The binder, a nanobody, covers a helix and a neighbouring strand on the ligand binding domain of an AsnC/Lrp transcription regulator from Alphaproteobacteria. The helix offers small nonpolar side chains beside a tyrosine and a glutamate, and the strand offers backbone for hydrogen bonding.

Target: MTCLFVQIRCRPGTAYEVAAQIVMREIHSELYSTSGDFDLMMKLYVSNGEDIGMFINDNLLNIDGIERTYTIQTFKAF

Starting nanobody: EVQLVESGGGLVQPGGSLRLSCAASGVISDPILFGWFRQAPGKGREFVATHGLEDDGGRTNYADSVKGRFTISRDNAGNSVYLQMNSLRAEDTAVYYCLFLIEDSSGIGRIYAYWGQGTQVTVSS

Predicted structure:
């Protein structure tokens, strides 16, 4: 499994609806409300060898309210 | 310990109506959103309706497939959420789940979800 952190920017007023959509899809392990340029931070795990860009497009970018995402791939937990 | 219990499901003819209820068994602190979701046999879970808790009365949002037929609401105490379902169709047959989102503001702003166990709605002649 590969661990990803994904920052999510939402249209104004949509962050909680976006959060509900993420929760419904059960793709996250942790979800946070954040300040700054992004509204949500998501931690998730994907299978090794997964096309990460396609996974994000297929599972996140079709959620109404998401303006952009920024994905941080991890290599190892210590 | 908060538990969510849905009720109001059952068998109904096409064109009929049902009202689903979702009651919390405890105090829900810092709720940010209520919602209804459904899962038809052999399909993934589908968004139905959400009701936010913004200062200006909360924003409702509906799936296109239910707009004009379904209405999400809540009681004034905030412990119960309802889904009024009118003009029911066979395609509405599913297990319906309620959702409460909370934001734990005590340290880190983590978003948590409470799900109900589900209530079956069957639309059949």
């Amino acid at each position: 499994m590969t661990c990803l952190f994904v920052q999510i920017r939402c249209r104004p007023g949509t962050a909680y609806e976006v959060a509900a959509q993420i929760v419904m899809r059960e793709i996250h392990s942790e979800l946070y409300s954040t300040s700054g340029d992004f509204d949500l931070m998501m931690k998730l795990y994907v299978s090794n060898g997964e096309d990460i860009g396609m996974f994000i497009n297929d599972n996140l970018l079709n959620i109404d309210g998401i303006e952009r995402t920024y994905t941080i791939q991890t290599f190892k937990a210590f | 310990e908060v538990q969510l219990v849905e009720s109001g499901g059952g068998l109904v003819q096409p064109g009929g109506s049902l009202r689903l209820s979702c009651a919390a068994s405890g105090v829900i602190s810092d709720p940010i959103l209520f919602g209804w979701f459904r899962q038809a046999p052999g399909k993934g879970r589908e968004f139905v309706a959400t009701h936010g808790l913004e200062d200006d009365g909360g924003r409702t949002n509906y799936a296109d497939s239910v707009k004009g037929r379904f209405t999400i609401s809540r009681d004034n105490a905030g412990n119960s959420v309802y889904l009024q379902m009118n003009s029911l169709r066979a395609e509405d047959t599913a297990v319906y789940y309620c959702l409460f989102l909370i934001e734990d503001s005590s340290g880190i702003g983590r978003i948590y979800a409470y799900w109900g166990q589900g209530t079956q709605v069957t639309v059949s002649s």

Residues are numbered sequentially along each chain, without an antibody scheme. All structures and all gains or losses in binding come from computation, and no experiment has checked them.

## Design 1

What happens with methionine in place of Ile32 in the nanobody's CDR1 and lysine in place of Leu101 in CDR3?

Prediction: Binding is far weaker than for the starting design. Ile32 originally lies against target Tyr16, and Leu101 against target Ala19 and Ala20. The variant cannot be placed reliably, so its contacts are unknown. Burying a charge against alanines is one plausible cause.

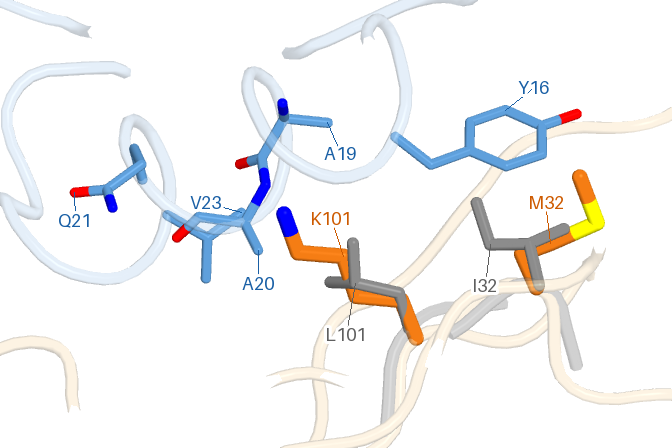
Lys101 and Met32, laid onto the earlier pose near target Tyr16, Ala19 and Ala20, with old side chains gray, new ones orange and target residues blue. Throughout, dashed lines are the polar contacts of just the one model drawn; the description keeps to bonds found in a majority of the models.

## Design 2

How does the starting design respond to valine in place of Ile32 and leucine in place of Arg110 in CDR3?

Prediction: It is more likely to bind, by the model. Val32 keeps the contact with target Tyr16, while Leu110 holds target Tyr32 but gives up Glu30. Binder Leu101 shifts from Ala19 toward Tyr16, which binder Glu103 now also presses against. The smaller valine may allow this repacking. Both mutations carry forward.

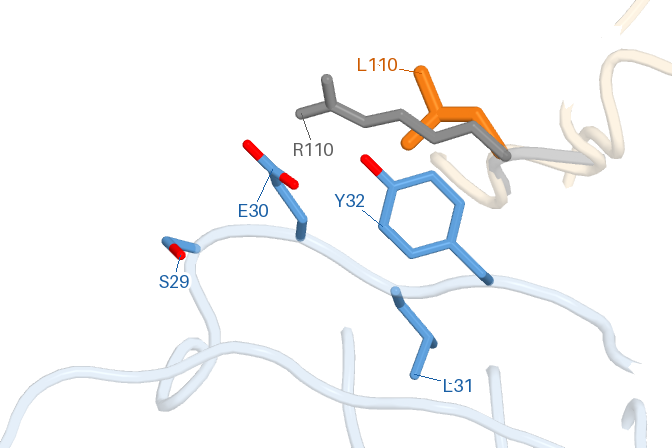
Leucine in place of Arg110, beside target Glu30 and Tyr32.

## Design 3

What follows from lysine in place of Leu101 and tyrosine in place of Ile108, both in CDR3?

Prediction: This design scores far below the best design so far. The original residues touch target Tyr16 and Tyr32 respectively, but the variant has no dependable pose. Lys101 is shared with design 1, which makes it the likelier cause, though it is never tested alone.

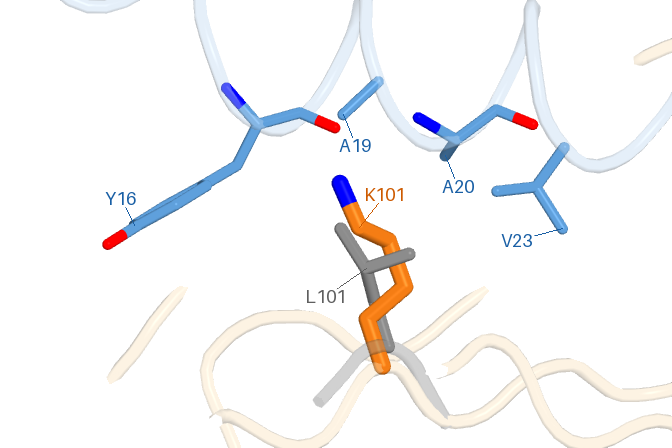
Lysine in place of Leu101, laid onto the earlier pose near target Tyr16, Ala19 and Ala20.

## Design 4

What about threonine in place of Leu33 in CDR1, serine in place of Thr50 in CDR2 and isoleucine in place of Leu99 in CDR3?

Prediction: Binding is much weaker. Leu33 spans target Tyr16 and Glu17, whereas the shorter, more polar threonine reaches only Tyr16. Position 50 grazes Glu17 either way. Ile99 firms up a faint contact with target Val23, apparently too little to compensate. Design 2 stands.

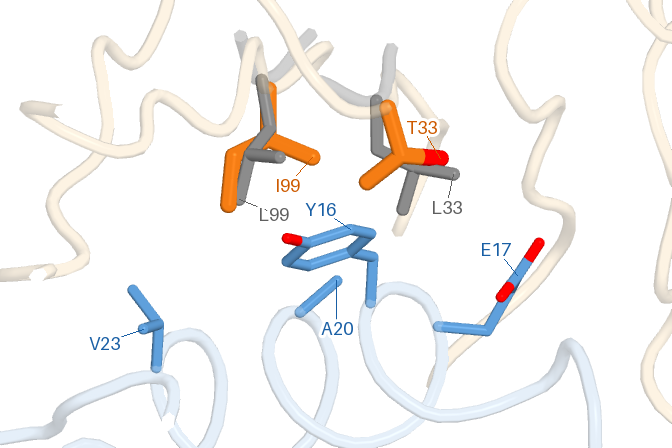
Thr33 and Ile99 with target Tyr16, Glu17, Ala20 and Val23.

## Design 5

How does CDR2 take asparagine in place of Gly52 and valine in place of Asp55?

Prediction: The design scores above the best design so far. Neither old residue touches the target steadily. Asn52 now hydrogen-bonds to target Glu17 and the backbone of Gly13, and Val55 rests on Gly13. These gains seem to outweigh the loss of framework Arg45's salt bridge to target Glu26 and Phe47's contact with target Gln21. Both mutations are kept.

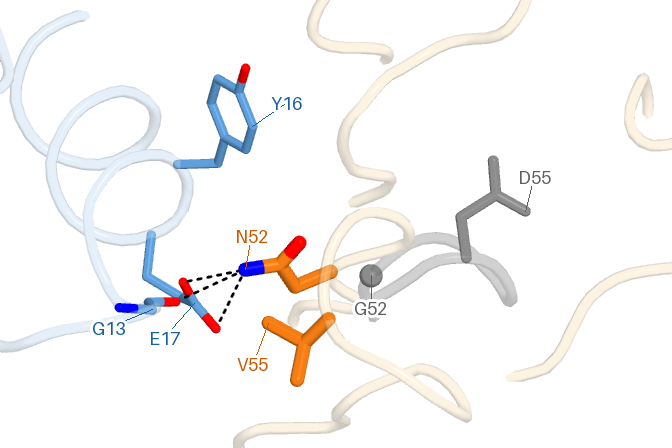
Asn52 and Val55 with target Gly13, Tyr16 and Glu17.

## Design 6

What is the effect of isoleucine in place of Leu101 and valine in place of Ile111 in CDR3?

Prediction: The nanobody is far less likely to bind, by the model. Position 101 moves from target Tyr16 to Ala20 and Val23. Val111 keeps its backbone bond to target Leu31 and its packing along the strand, but no longer reaches Ala19. Nonpolar shape probably matters here, since the returning Arg45 salt bridge does not rescue the design.

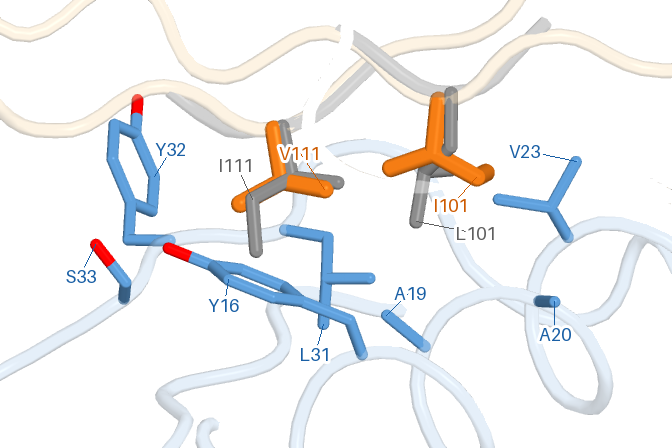
Val111 and Ile101 with target Tyr16, Ala19, Ala20, Val23 and Leu31.

## Design 7

What comes of glutamine in place of Phe34 in CDR1, lysine in place of Glu54 in CDR2 and arginine in place of Leu110?

Prediction: Binding is stronger than for design 5. Arg110 again covers target Glu30 as well as Tyr32. Lys54 lies on target Tyr16 as the glutamate did, and neither residue at 34 makes steady contact. Binder Leu101 returns to the target's alanines. Added positive charge may suit a surface bearing Glu17 and Glu30. With all three mutations, this becomes the best design so far.

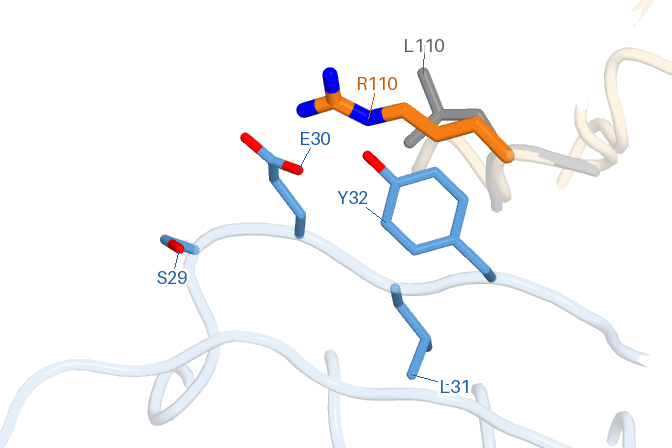
Arginine in place of Leu110, beside target Glu30 and Tyr32.

## Design 8

How does the nanobody fare with alanine in place of Lys54, proline in place of Ile108 and leucine in place of Arg110?

Prediction: It scores below design 7. Ala54 still touches target Tyr16 and Pro108 still touches target Tyr32. However, Leu110 lets go of target Glu30, and binder Asn52 loses its hydrogen bond to Glu17. Either loss could contribute.

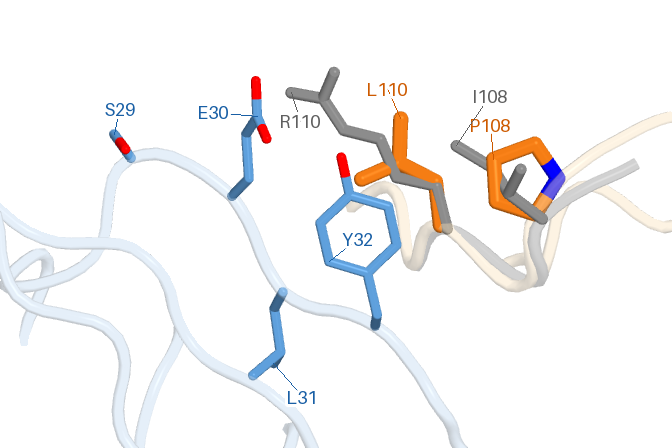
Leu110 and Pro108 beside target Glu30 and Tyr32.

## Design 9

And with only alanine in place of Lys54 and leucine in place of Arg110?

Prediction: Binding is again weaker than for design 7, so the drop does not require proline. The Tyr16 and Tyr32 contacts survive, while target Glu30 is released. Leu110 was part of a gain in design 2, so its effect may have been masked there, or losing Lys54 may matter more here.

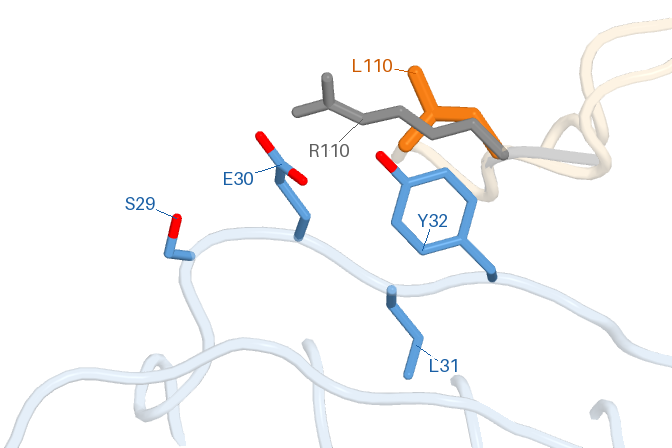
Leucine in place of Arg110, with target Glu30 and Tyr32.

## Design 10

What results from histidine in place of Arg59 in CDR2, with methionine in place of Leu99 and serine in place of Glu103 in CDR3?

Prediction: The model finds this design less likely to bind. Arg59 bonds to the target's Gly13 backbone and forms a salt bridge with Glu17, which histidine only brushes. Glu103 hydrogen-bonds to target Tyr16 and Ser33, which serine scarcely reaches. Met99 preserves the contact with target Ala20, so the shortened polar side chains are the likelier explanation.

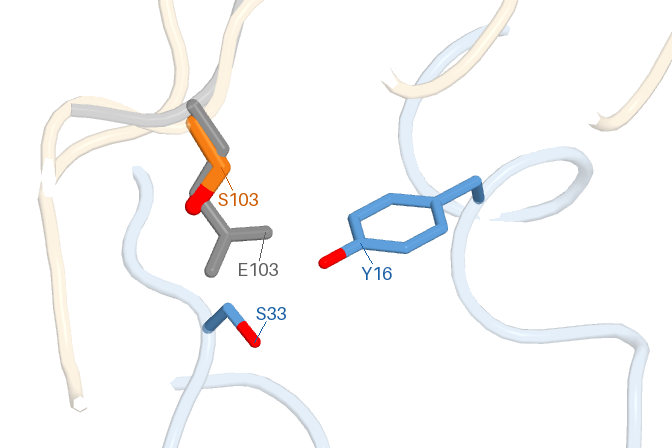
Serine in place of Glu103, near target Tyr16 and Ser33.

## Design 11

What changes with tyrosine in place of Val55 and asparagine in place of Arg110?

Prediction: The result scores below the best design so far. Tyr55 sits on target Gly13 as valine does, gaining no new partner for its bulk. Asn110 keeps target Tyr32 but misses Glu30, consistent with a preference for arginine's reach and charge.

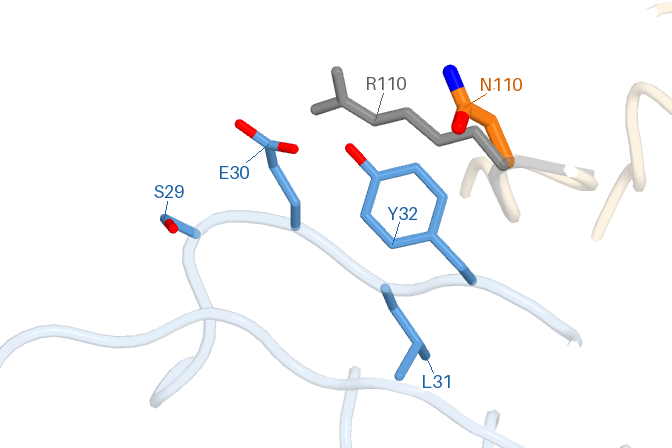
Asparagine in place of Arg110, beside target Glu30 and Tyr32.

## Design 12

How does CDR3 respond to proline in place of Ile108 and lysine in place of Gly109?

Prediction: Binding is essentially unchanged. Pro108 retains target Tyr32, and Lys109 retains the bond to target Ser33, although binder Ile111 slips off that serine. The bond joins the two backbones, which may explain why a new side chain is tolerated. Design 7 remains the reference.

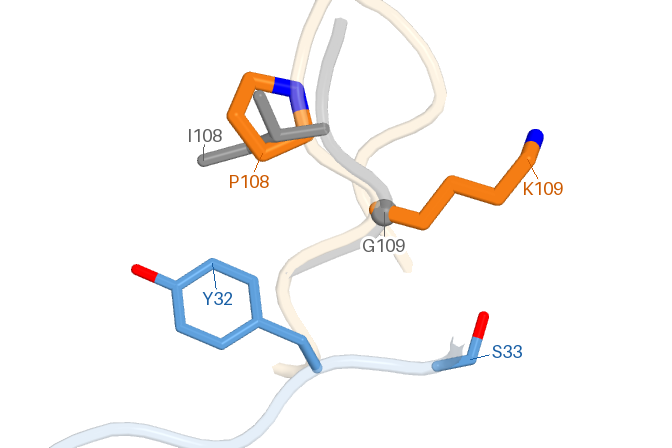
Lys109 and Pro108 with target Tyr32 and Ser33.

## Design 13

What happens with isoleucine in place of Val32, glycine in place of Asn52 and threonine in place of Val55?

Prediction: Binding becomes far weaker. Glycine has no side chain to bond with target Gly13 and Glu17, and Thr55 leaves Gly13 to skim Tyr16. Ile32 stays on Tyr16, but binder Glu103 and Ile111 stop packing against that ring. Together with design 5, this suggests that CDR2's grip near Gly13 matters.

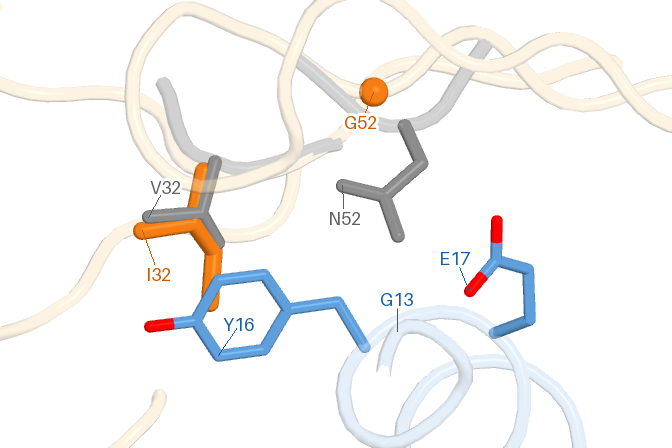
Gly52 and Ile32 with target Gly13, Tyr16 and Glu17.

## Design 14

What about isoleucine in place of Val32, lysine in place of Ile108 and aspartate in place of Gly109?

Prediction: This design is less likely to bind, by the model. Asp109 keeps the backbone bond to target Ser33, but Lys108 largely loses isoleucine's contact with target Tyr32. Ile32 remains on Tyr16 while binder Glu103 again loses its packing there, hinting that the larger residue crowds the site.

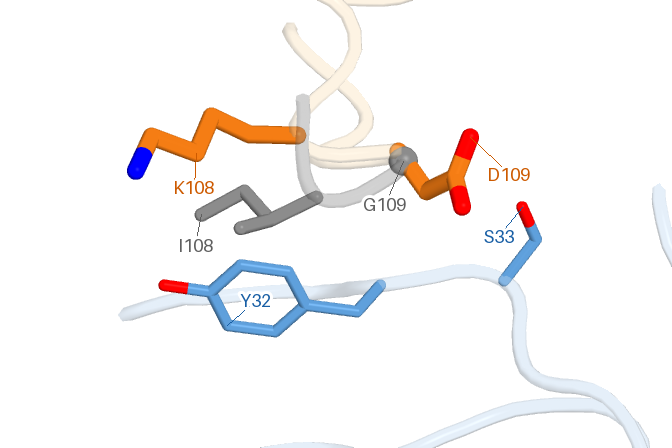
Asp109 and Lys108 with target Tyr32 and Ser33.

## Design 15

What follows from lysine in place of Arg110 and threonine in place of Ile111?

Prediction: The pair scores far below design 7. Ile111 nestles against target Tyr16, Leu31, Tyr32 and Ser33, whereas threonine keeps only the backbone bond to Leu31. Lys110 touches Tyr32 but misses Glu30 despite its charge. The lost nonpolar packing is probably the larger cost.

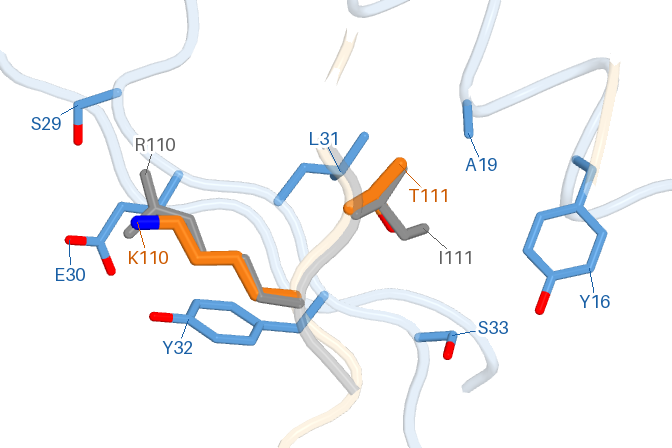
Thr111 and Lys110 with target Tyr16, Glu30, Leu31, Tyr32 and Ser33.

## Design 16

What is the effect of tyrosine in place of Thr50, tryptophan in place of Leu99 and methionine in place of Leu101?

Prediction: Binding is much weaker. Tyr50 turns a glancing contact with target Glu17 into a firm one, Trp99 stays on Ala20, and Met101 adds Tyr16 to Ala19 and Ala20. Yet binder Leu33 loses Glu17 and Ala20, and Asn52 loses its bond to Gly13. The extra bulk may push these neighbours away.

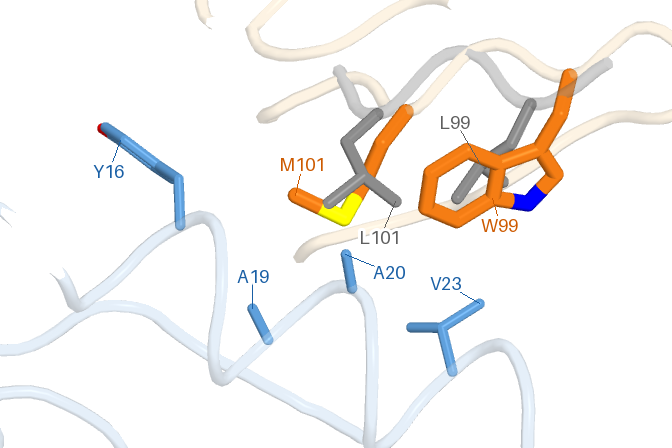
Met101 and Trp99 with target Tyr16, Ala19, Ala20 and Val23.

## What the target wants

Design 7 is the best overall, with predicted binding far stronger than at the start and a moderately confident interface. It differs from the start by Val32, Gln34, Asn52, Lys54 and Val55.

Final nanobody: EVQLVESGGGLVQPGGSLRLSCAASGVISDPVLQGWFRQAPGKGREFVATHNLKVDGGRTNYADSVKGRFTISRDNAGNSVYLQMNSLRAEDTAVYYCLFLIEDSSGIGRIYAYWGQGTQVTVSS

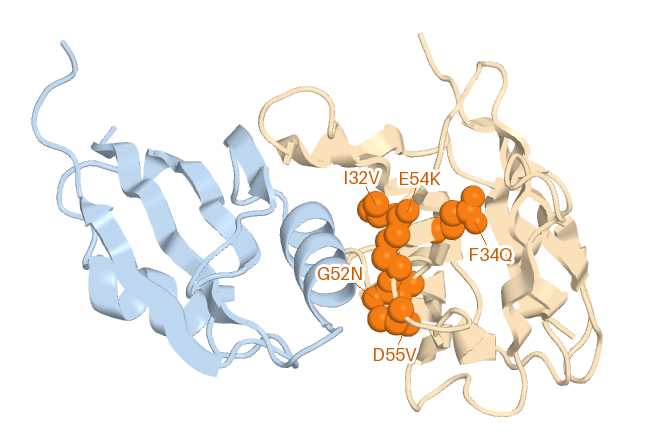
The final complex, with the target pale blue, the binder pale orange and side chains that differ from the start as orange spheres.

Because the mutations come in groups, preferences at single positions are inferences. On the target helix, the predictions favor moderately sized nonpolar side chains: binder Val32 and Leu33 against Tyr16, and Leu99 and Leu101 over the alanines. Framework Phe37 and Trp115 cover target Met24. Around target Gly13 and Glu17, they favor hydrogen bonding from Asn52 and Arg59, with Val55 alongside.

Along the target strand, they favor backbone bonds from positions 109 and 111, Glu103 linking Tyr16 to Ser33, and Ile111 filling the space between strand and helix. Target Tyr32 suits a nonpolar residue at 108 and arginine at 110, which also reaches Glu30. The predictions disfavor lysine at 101, extra bulk over the alanines, smaller side chains at 33 and 111, and polar residues too short to reach their partners.